# Design review: a nanobody against archaeal HypA

The starting design was a nanobody (VHH) modelled with its CDRs and part of its framework against an archaeal hydrogenase maturation nickel metallochaperone, HypA. All structures and binding outcomes here were computed, not measured.

Target sequence: MHEYEVARKIRETIKSDKIGILEIIIQDFINLWFQGKRFTDEDFTKKLMSFAKTYDFGHVIILNGRKQGIAIRFWEKGRQIELKGE

Starting nanobody: EVQLVESGGGLVQAGGSLGLSCSASGLTLSLSDTGWYRQAPGKQREFVARITSSDRTYYADTVKGRFTISRDNAKNTVYLQMNSLKPEDTAVYYCSSRRFFGPPYWGQGTLVTVSS

Structure prediction before any mutation:
């Protein structure tokens, strides 16, 4: 899938979401974007940062207890993320 | 084929408690954003609670502090614990889950009636 189509789908999903966020499992995001291309963790991080900057998304990589990335959270920049529960 | 099946609805007195379950097949809930919506007769469906694949939870203002969403990955089931129930909580409660972009899958709903 071309990166602008990925960005469009993310934005459409965020806009339709009551909370205004989208969480994507990292493996699912890789499958959509890299489509069998080889990459390093550094290449992924750089490409994600460039993507988020290009399309103006807020983003964070969510880590498990072993500091491994498991998901990416996206939102529209300038929007406060409302959190509930502690 | 994806199926979401809600259960646990029923009649309860105001101030009481009730637990709802959403069991999934064809979809792994630990990899999905799963939540609860409700619809009272003659009203629009409204958001209640959501638990993400990373265990982050979100609640509507009208239920914060009274409702708790949780997930049991071994049973592929999401729960909604409802405490301090009010007549205004009377509705059909729907489970909804999405792994990717696009529209979520929906269950058939379970009716909760809270009597005064």
């Amino acid at each position: 899938m071309h990166e602008y189509e990925v960005a469009r789908k993310i934005r459409e999903t965020i806009k339709s979401d009551k909370i205004g966020i989208l969480e994507i499992i990292i493996q699912d995001f890789i499958n959509l974007w890299f489509q069998g291309k080889r990459f390093t963790d550094e290449d992924f991080t750089k490409k994600l940062m460039s993507f988020a900057k290009t399309y103006d998304f807020g983003h964070v990589i969510i880590l498990n207890g072993r500091k491994q990335g498991i998901a990416i959270r996206f939102w529209e920049k300038g929007r406060q993320i409302e959190l509930k529960g502690e | 084929e994806v199926q979401l099946v809600e259960s646990g609805g029923g009649l309860v007195q105001a101030g009481g408690s009730l637990g709802l379950s959403c069991s999934a097949s064809g979809l792994t809930l630990s990899l999905s954003d799963t939540g609860w919506y409700r619809q009272a007769p003659g009203k629009q469906r409204e958001f209640v609670a959501r638990i993400t694949s990373s265990d982050r939870t979100y609640y509507a203002d009208t239920v914060k502090g009274r409702f708790t969403i949780s997930r049991d990955n071994a049973k592929n089931t999401v729960y909604l614990q409802m405490n301090s129930l009010k007549p205004e909580d009377t509705a059909v409660y729907y489970c909804s889950s999405r792994r990717f972009f696009g529209p979520p899958y929906w269950g058939q709903g379970t009716l909760v009636t809270v009597s005064s």

Numbering is sequential along each chain, without an antibody scheme. In CDR3, Phe101 lay among the target's Lys9, Ile10, Leu22, Ile24 and Leu32, and Arg99 formed a salt bridge with target Asp28. In CDR2, Thr52 and Ser54 hydrogen-bonded to the target's strand residue Glu23, Arg50 paired with target Asp17, and Tyr58 covered target Ile19, Ile21 and Leu83. The binder's Asp33, Arg56 and Asp61 sat near like charges, the target's Glu23, Arg73 and Glu82 respectively.

Each variant was built on, and compared with, the best design so far, called the parent.

## Asp33Asn + Phe100Met

Asp33Asn + Phe100Met was expected to strengthen the complex with the target. In CDR1, neutral Asn33 replaced an acid close to target Glu23 and hydrogen-bonded to that residue's backbone. In CDR3, flexible Met100 kept the contact with target Asp28 and also reached Ile24. Less repulsion and a closer fit could each have helped. This variant became the parent.

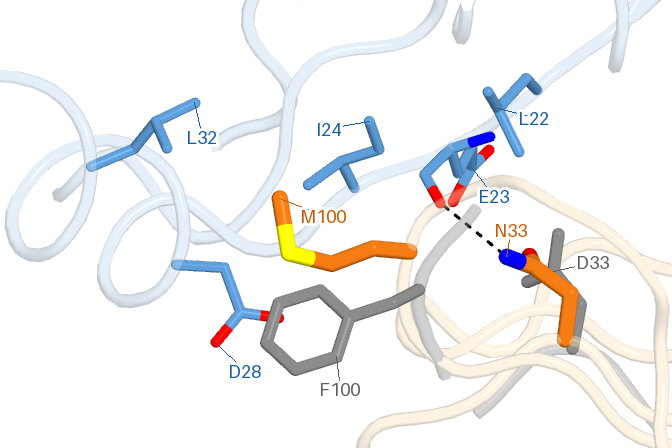
Phe100Met + Asp33Asn near target Glu23, Ile24 and Asp28, with old side chains in gray, new ones in orange and target residues in blue. Only one of the repeated predictions is pictured each time, with dashes for its possible hydrogen bonds; the text counts only contacts that most of the models share.

## Asn33Leu + Tyr58His

Asn33Leu + Tyr58His pushed predicted binding sharply downward, and the variant could not be placed reliably on the target. Leucine lacks the amide that suited Asn33 to the backbone of target Glu23. Histidine is smaller and more polar than Tyr58, probably a poorer cover for target Ile19, Ile21 and Leu83. The parent was kept.

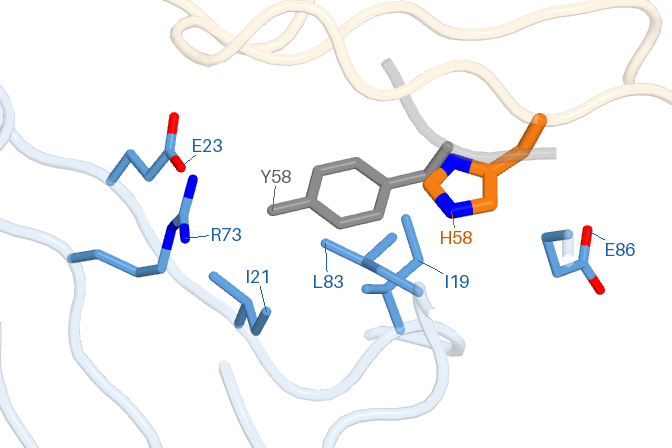
Tyr58His beside target Ile19, Ile21 and Leu83.

## Arg56Ser

Arg56Ser was predicted to be roughly affinity-neutral. In CDR2, Arg56 had lain against the like-charged target Arg73 while forming a salt bridge with Glu86. Serine hydrogen-bonded to Arg73 instead, and the binder's Ser54 gained contact with target Ile62. Relief of repulsion may have offset the lost bridge. The change was not adopted.

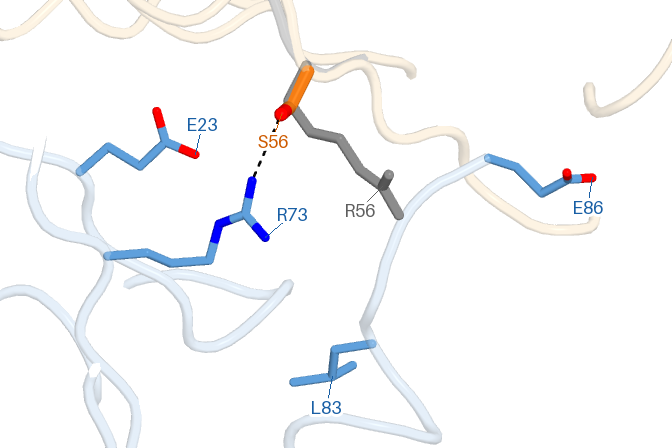
Arg56Ser near target Arg73 and Glu86.

## Thr52Ile + Ser53Asp + Tyr58Phe

The predictions classed Thr52Ile + Ser53Asp + Tyr58Phe as strongly affinity-reducing, with no dependable binding pose. Isoleucine removed the hydroxyl that bonded to target Glu23, Asp53 put a negative charge near that same acid, and Phe58 kept its ring but lost its hydroxyl. Charge repulsion was a plausible cause, though these CDR2 changes could not be separated. The parent stayed.

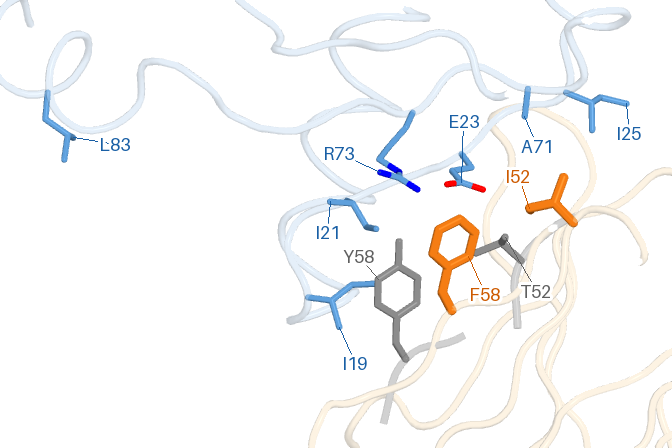
Tyr58Phe + Thr52Ile with target Ile19, Ile21, Glu23 and Leu83.

## Leu31Ile + Ser54Arg + Gly102Thr

When Leu31Ile + Ser54Arg + Gly102Thr was introduced, the modelled complex was far weaker and its arrangement uncertain. In the parent, Leu31 of CDR1 rested on target Ile25, Ser54 hydrogen-bonded to Glu23, and the backbone of Gly102 in CDR3 bonded to Thr13. Arginine may have been too long for the serine's site, and branched threonine may have constrained the loop. None was retained.

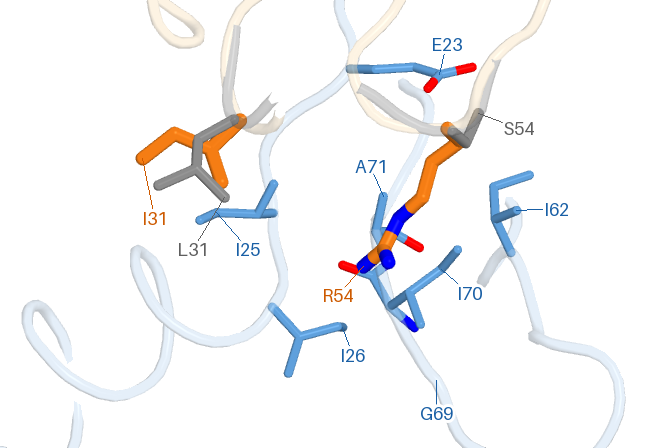
Ser54Arg + Leu31Ile laid onto the parent's pose, near target Glu23, Ile25 and Ile62.

## Arg50His + Ser53Arg + Gly102Arg

Between the parent and the Arg50His + Ser53Arg + Gly102Arg variant, the parent was by far the better predicted binder and remained in place. The variant found no convincing pose. It gave up the arginine paired with target Asp17 and put long cations where Ser53 had grazed target Glu23, Ile25 and Ala71 and where Gly102 had met Thr13. Crowding at either spot was possible.

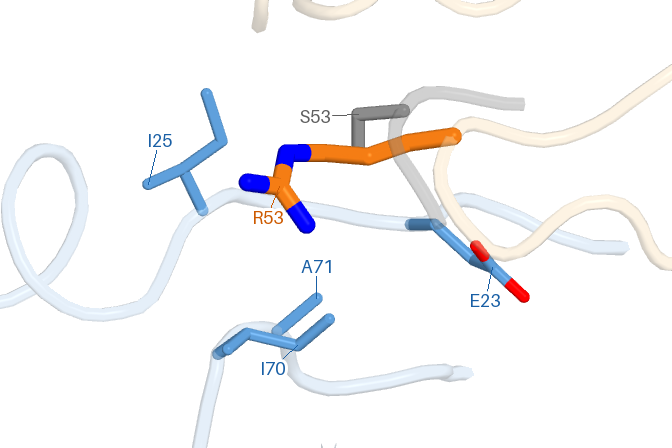
Ser53Arg next to target Glu23, Ile25 and Ala71.

## Ser54Asn + Arg99Ile

Ser54Asn + Arg99Ile was expected to weaken the complex greatly, and no trustworthy pose emerged. Isoleucine could not reproduce the salt bridge from Arg99 to target Asp28. Asparagine can donate hydrogen bonds, but its longer reach may not have suited target Glu23 as serine did. The parent was unchanged.

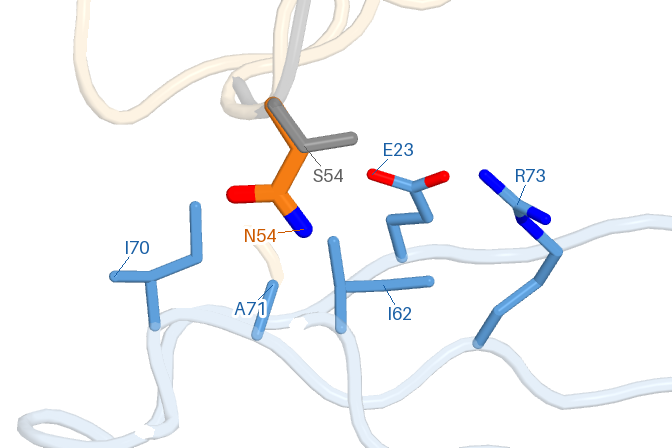
Ser54Asn laid onto the parent's pose, near target Glu23, Ile62 and Arg73.

## Ser54Ala + Arg99Tyr + Gly102Arg

Ser54Ala + Arg99Tyr + Gly102Arg drove predicted binding steeply down. Ala54 traded the hydrogen bond to target Glu23 for contact with Ile62 and Ile70, Tyr99 offered Asp28 only an uncharged hydrogen bond, and Arg102 lost the link to Thr13. The binder's Phe101 also slipped off target Ile10 and Ile24. New contacts from Ser53, Arg56 and Tyr58 apparently did not compensate, and the variant was dropped.

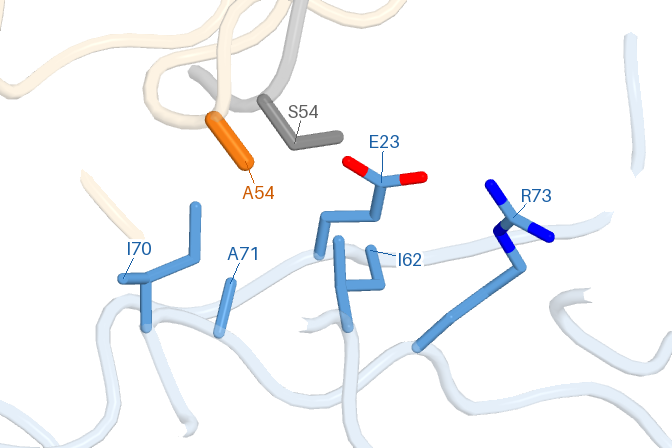
Ser54Ala among target Glu23, Ile62 and Ile70.

## Thr52Leu

Thr52Leu was predicted to be affinity-enhancing. Leucine gave up the threonine's hydrogen bond to target Glu23 but still lay against that residue. Meanwhile the binder's Ser53 gained side-chain and backbone hydrogen bonds to Glu23, and Ser54 added a backbone one, although Phe101 lost touch with target Ile24. Leucine probably let CDR2 settle more favorably around the acid. The earlier failure with Ile52 may therefore have reflected its different branching or its companion changes. This variant became the parent.

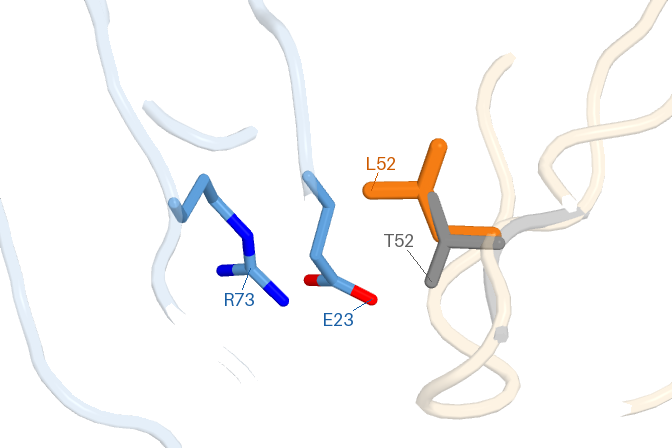
Thr52Leu beside target Glu23 and Arg73.

## Ser53Thr + Met100Tyr

Ser53Thr + Met100Tyr fell into the affinity-reducing class in the predictions. Thr53 preserved the bonds to target Glu23, and Tyr100 extended contact from Asp28 to Ile24 and Leu32. However, the binder's Arg98 and Gly102 both lost their hold on target Thr13. The larger ring may have shifted CDR3, though it was not tested alone. The parent was kept.

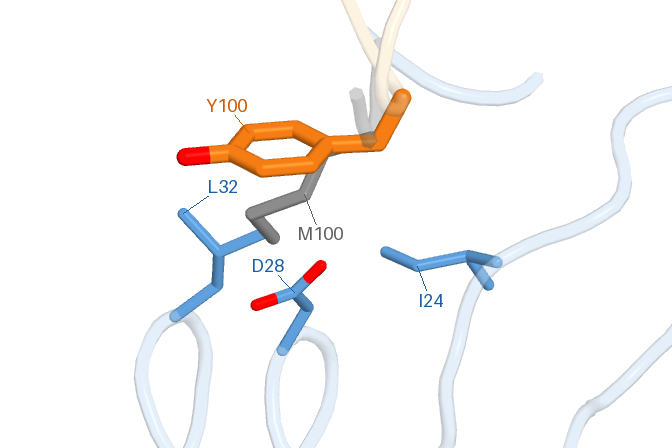
Met100Tyr against target Ile24, Asp28 and Leu32.

## Asp55Gly + Arg56Ser + Thr57Tyr

With Asp55Gly + Arg56Ser + Thr57Tyr, the modelled complex was tighter. Positions 55 and 57 of CDR2 had made no lasting contact. Now Tyr57 lay along target Lys84 and Gly85, with a backbone-to-backbone hydrogen bond to Lys84, while Gly55 brushed Gly85. Ser56 removed the like charge beside target Arg73 and hydrogen-bonded to both Arg73 and Glu86.

Since Arg56Ser alone had been about neutral in an earlier parent, the gain probably depended on its neighbors helping to engage the target's C-terminal loop. All three changes were carried forward.

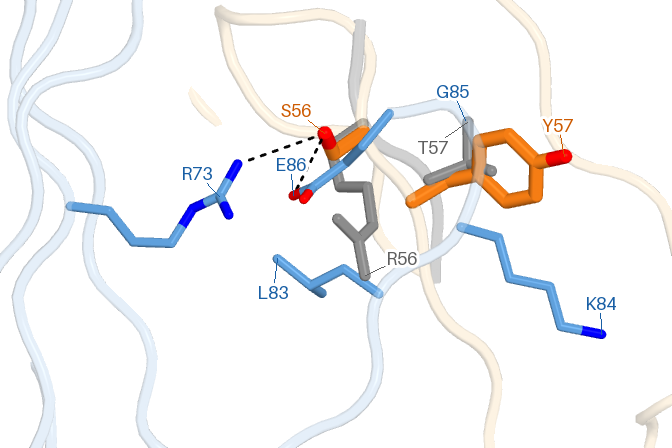
Arg56Ser + Thr57Tyr with target Arg73, Lys84, Gly85 and Glu86.

## Arg50Tyr + Tyr57Lys + Arg98Lys

Of the Arg50Tyr + Tyr57Lys + Arg98Lys variant and its parent, the parent was predicted to bind far better and was retained. Tyr50 exchanged the salt bridge to target Asp17 for contact with Ile19, while Lys98 still met Thr13. Lys57 only skimmed the target's C-terminal loop, perhaps repelled by Lys84, and the binder's Ser56 lost Glu86. Loosening of that loop was a plausible contributor.

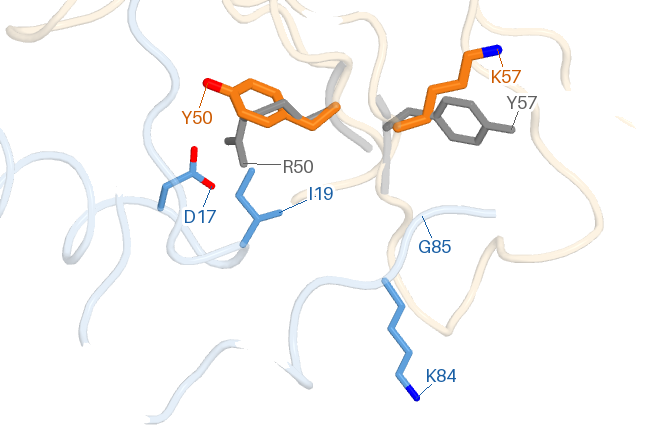
Tyr57Lys + Arg50Tyr near target Asp17, Ile19, Lys84 and Gly85.

## Ser56Tyr + Gly102Gln

Ser56Tyr + Gly102Gln was expected to weaken the complex. Tyr56 spread over target Arg73, Leu83, Gly85 and Glu86 and bonded to the Glu86 backbone, but lost the serine's hydrogen bond to Arg73. Gln102 lost the backbone bond to target Thr13, and the binder's Phe47 left Ile19. Broader contact at position 56 seemingly did not repay these losses, and the parent stood.

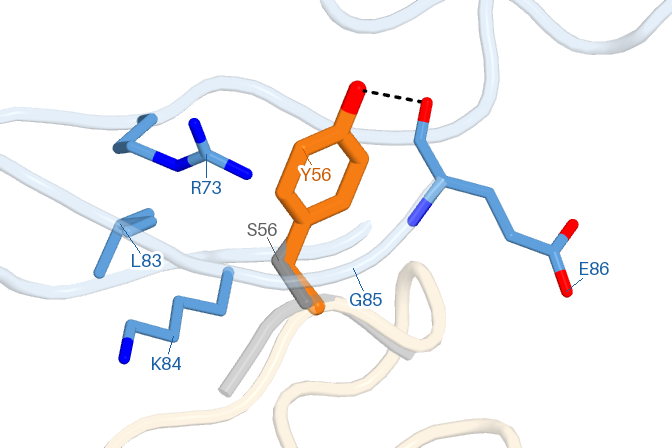
Ser56Tyr over target Arg73, Leu83, Gly85 and Glu86.

## Arg50Trp + Ser53Gly + Ser56Tyr

Arg50Trp + Ser53Gly + Ser56Tyr sent predicted binding far lower. Trp50 leaned on target Ile19, leaving the binder's Arg98 to pair with Asp17. Gly53 no longer hydrogen-bonded to target Glu23, and Tyr56 touched Arg73 and Glu86 without the serine's bonds. CDR2 had thus shed much of its polar anchoring, a likely reason for the fall. The variant was set aside.

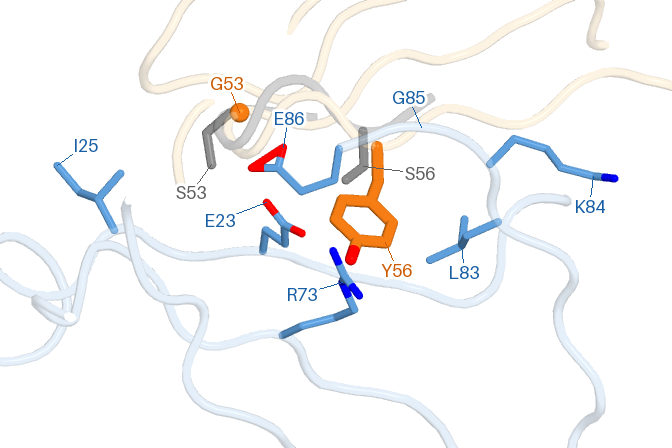
Ser56Tyr + Ser53Gly near target Glu23, Arg73 and Glu86.

## Ser53His + Ser54Asn + Phe101Gln

Ser53His + Ser54Asn + Phe101Gln was computed to be strongly affinity-reducing, with no reliable placement on the target. It replaced both serines that held target Glu23 and put a polar amide where Phe101 had nestled against Lys9, Ile10 and Leu32. Disturbing either region might have been enough. The parent was kept.

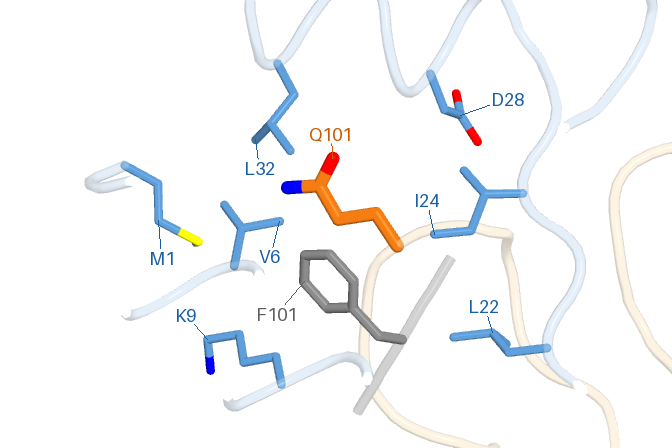
Phe101Gln laid onto the parent's pose, among target Lys9, Leu22, Ile24 and Leu32.

## Ser32Tyr + Arg50Asn + Tyr59Ser

The predictions classed Ser32Tyr + Arg50Asn + Tyr59Ser as affinity-enhancing. Asn50 gave up the salt bridge to target Asp17 and only grazed Ile21. The framework took over, with Arg45 pairing with Asp17 and Tyr37 meeting Asp17 and Ile19. A small residue at position 50 may have allowed an approach that the rings tried there had not. Positions 32 and 59 made no persistent contact before or after, so contacts did not explain any part they played. This variant became the parent.

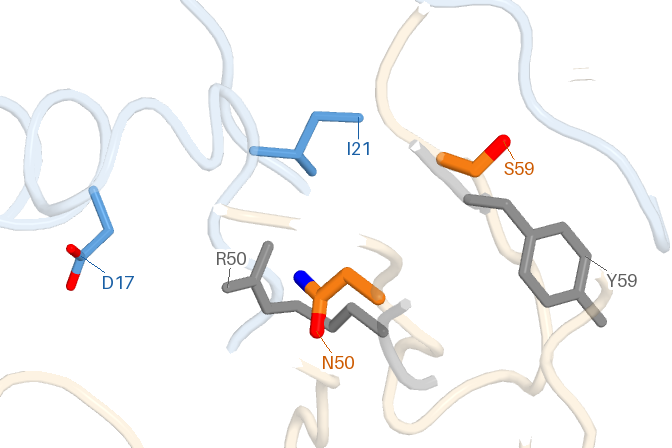
Arg50Asn + Tyr59Ser with target Asp17 and Ile21.

## Ser56Phe + Tyr57Thr

When Ser56Phe + Tyr57Thr was introduced, the predicted complex was much weaker. Phe56 touched target Ile19, Ile21, Arg73, Leu83 and Lys84 but had no hydroxyl for Arg73 or Glu86. Thr57 bonded to the Glu86 backbone instead of lying along Lys84 and Gly85. The binder's Tyr37 also lost target Asp17 and Ile19, suggesting that the interface had shifted. The parent was retained.

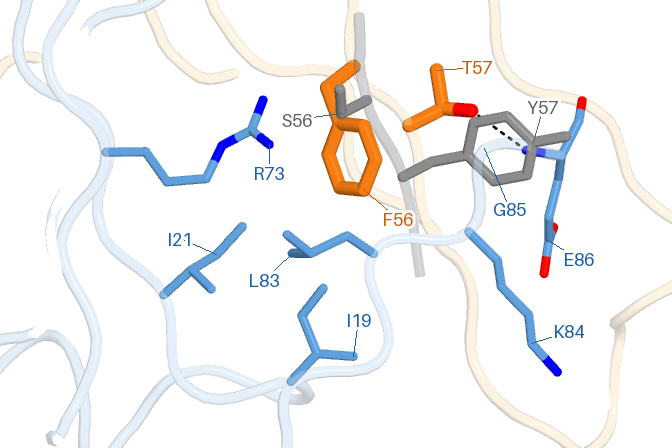
Ser56Phe + Tyr57Thr near target Ile19, Arg73, Lys84 and Glu86.

## The final design and what HypA favors

The best design was the Ser32Tyr + Arg50Asn + Tyr59Ser variant, which also carried Asp33Asn + Thr52Leu + Asp55Gly + Arg56Ser + Thr57Tyr + Phe100Met. It was predicted to bind far better than the starting design, with a confidently modelled interface.

Final nanobody: EVQLVESGGGLVQAGGSLGLSCSASGLTLSLYNTGWYRQAPGKQREFVANILSSGSYYSADTVKGRFTISRDNAKNTVYLQMNSLKPEDTAVYYCSSRRMFGPPYWGQGTLVTVSS

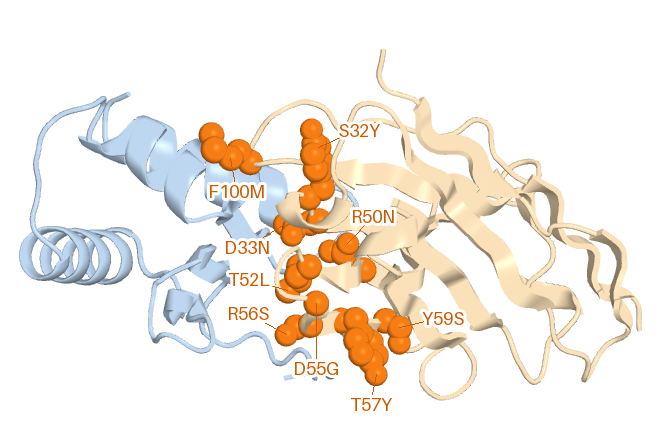
The whole final complex, with the target in pale blue, the binder in pale orange and side chains that differ from the start as orange spheres.

The predictions favored neutral hydrogen-bond donors around target Glu23, namely the binder's Asn33, Ser53 and Ser54, with Leu52 alongside. Only Thr52Leu was isolated as an improvement, so the other preferences are inferences from combined changes and contacts.

At the target's C-terminal loop, they favored a small hydroxyl at binder position 56 for Arg73 and Glu86, and Tyr57 along Lys84 and Gly85. The hydrophobic patch of target Ile19, Ile21 and Leu83 suited Tyr58. Target Asp17 had a cationic partner in each parent, and framework Arg45 could serve when position 50 was asparagine.

In CDR3, the favored arrangement was Phe101 among target Ile10, Leu22, Ile24 and Leu32, flexible Met100 beside it, Arg99 opposite Asp28, and Gly102 left unchanged near Thr13.

The predictions argued against acids near target Glu23, replacing the binder's Ser53, Ser54 or Gly102, and rings at binder positions 50 and 56. They also argued against adding bulk merely to gain contact, since several variants touched more target residues at a changed position and were still predicted to bind worse.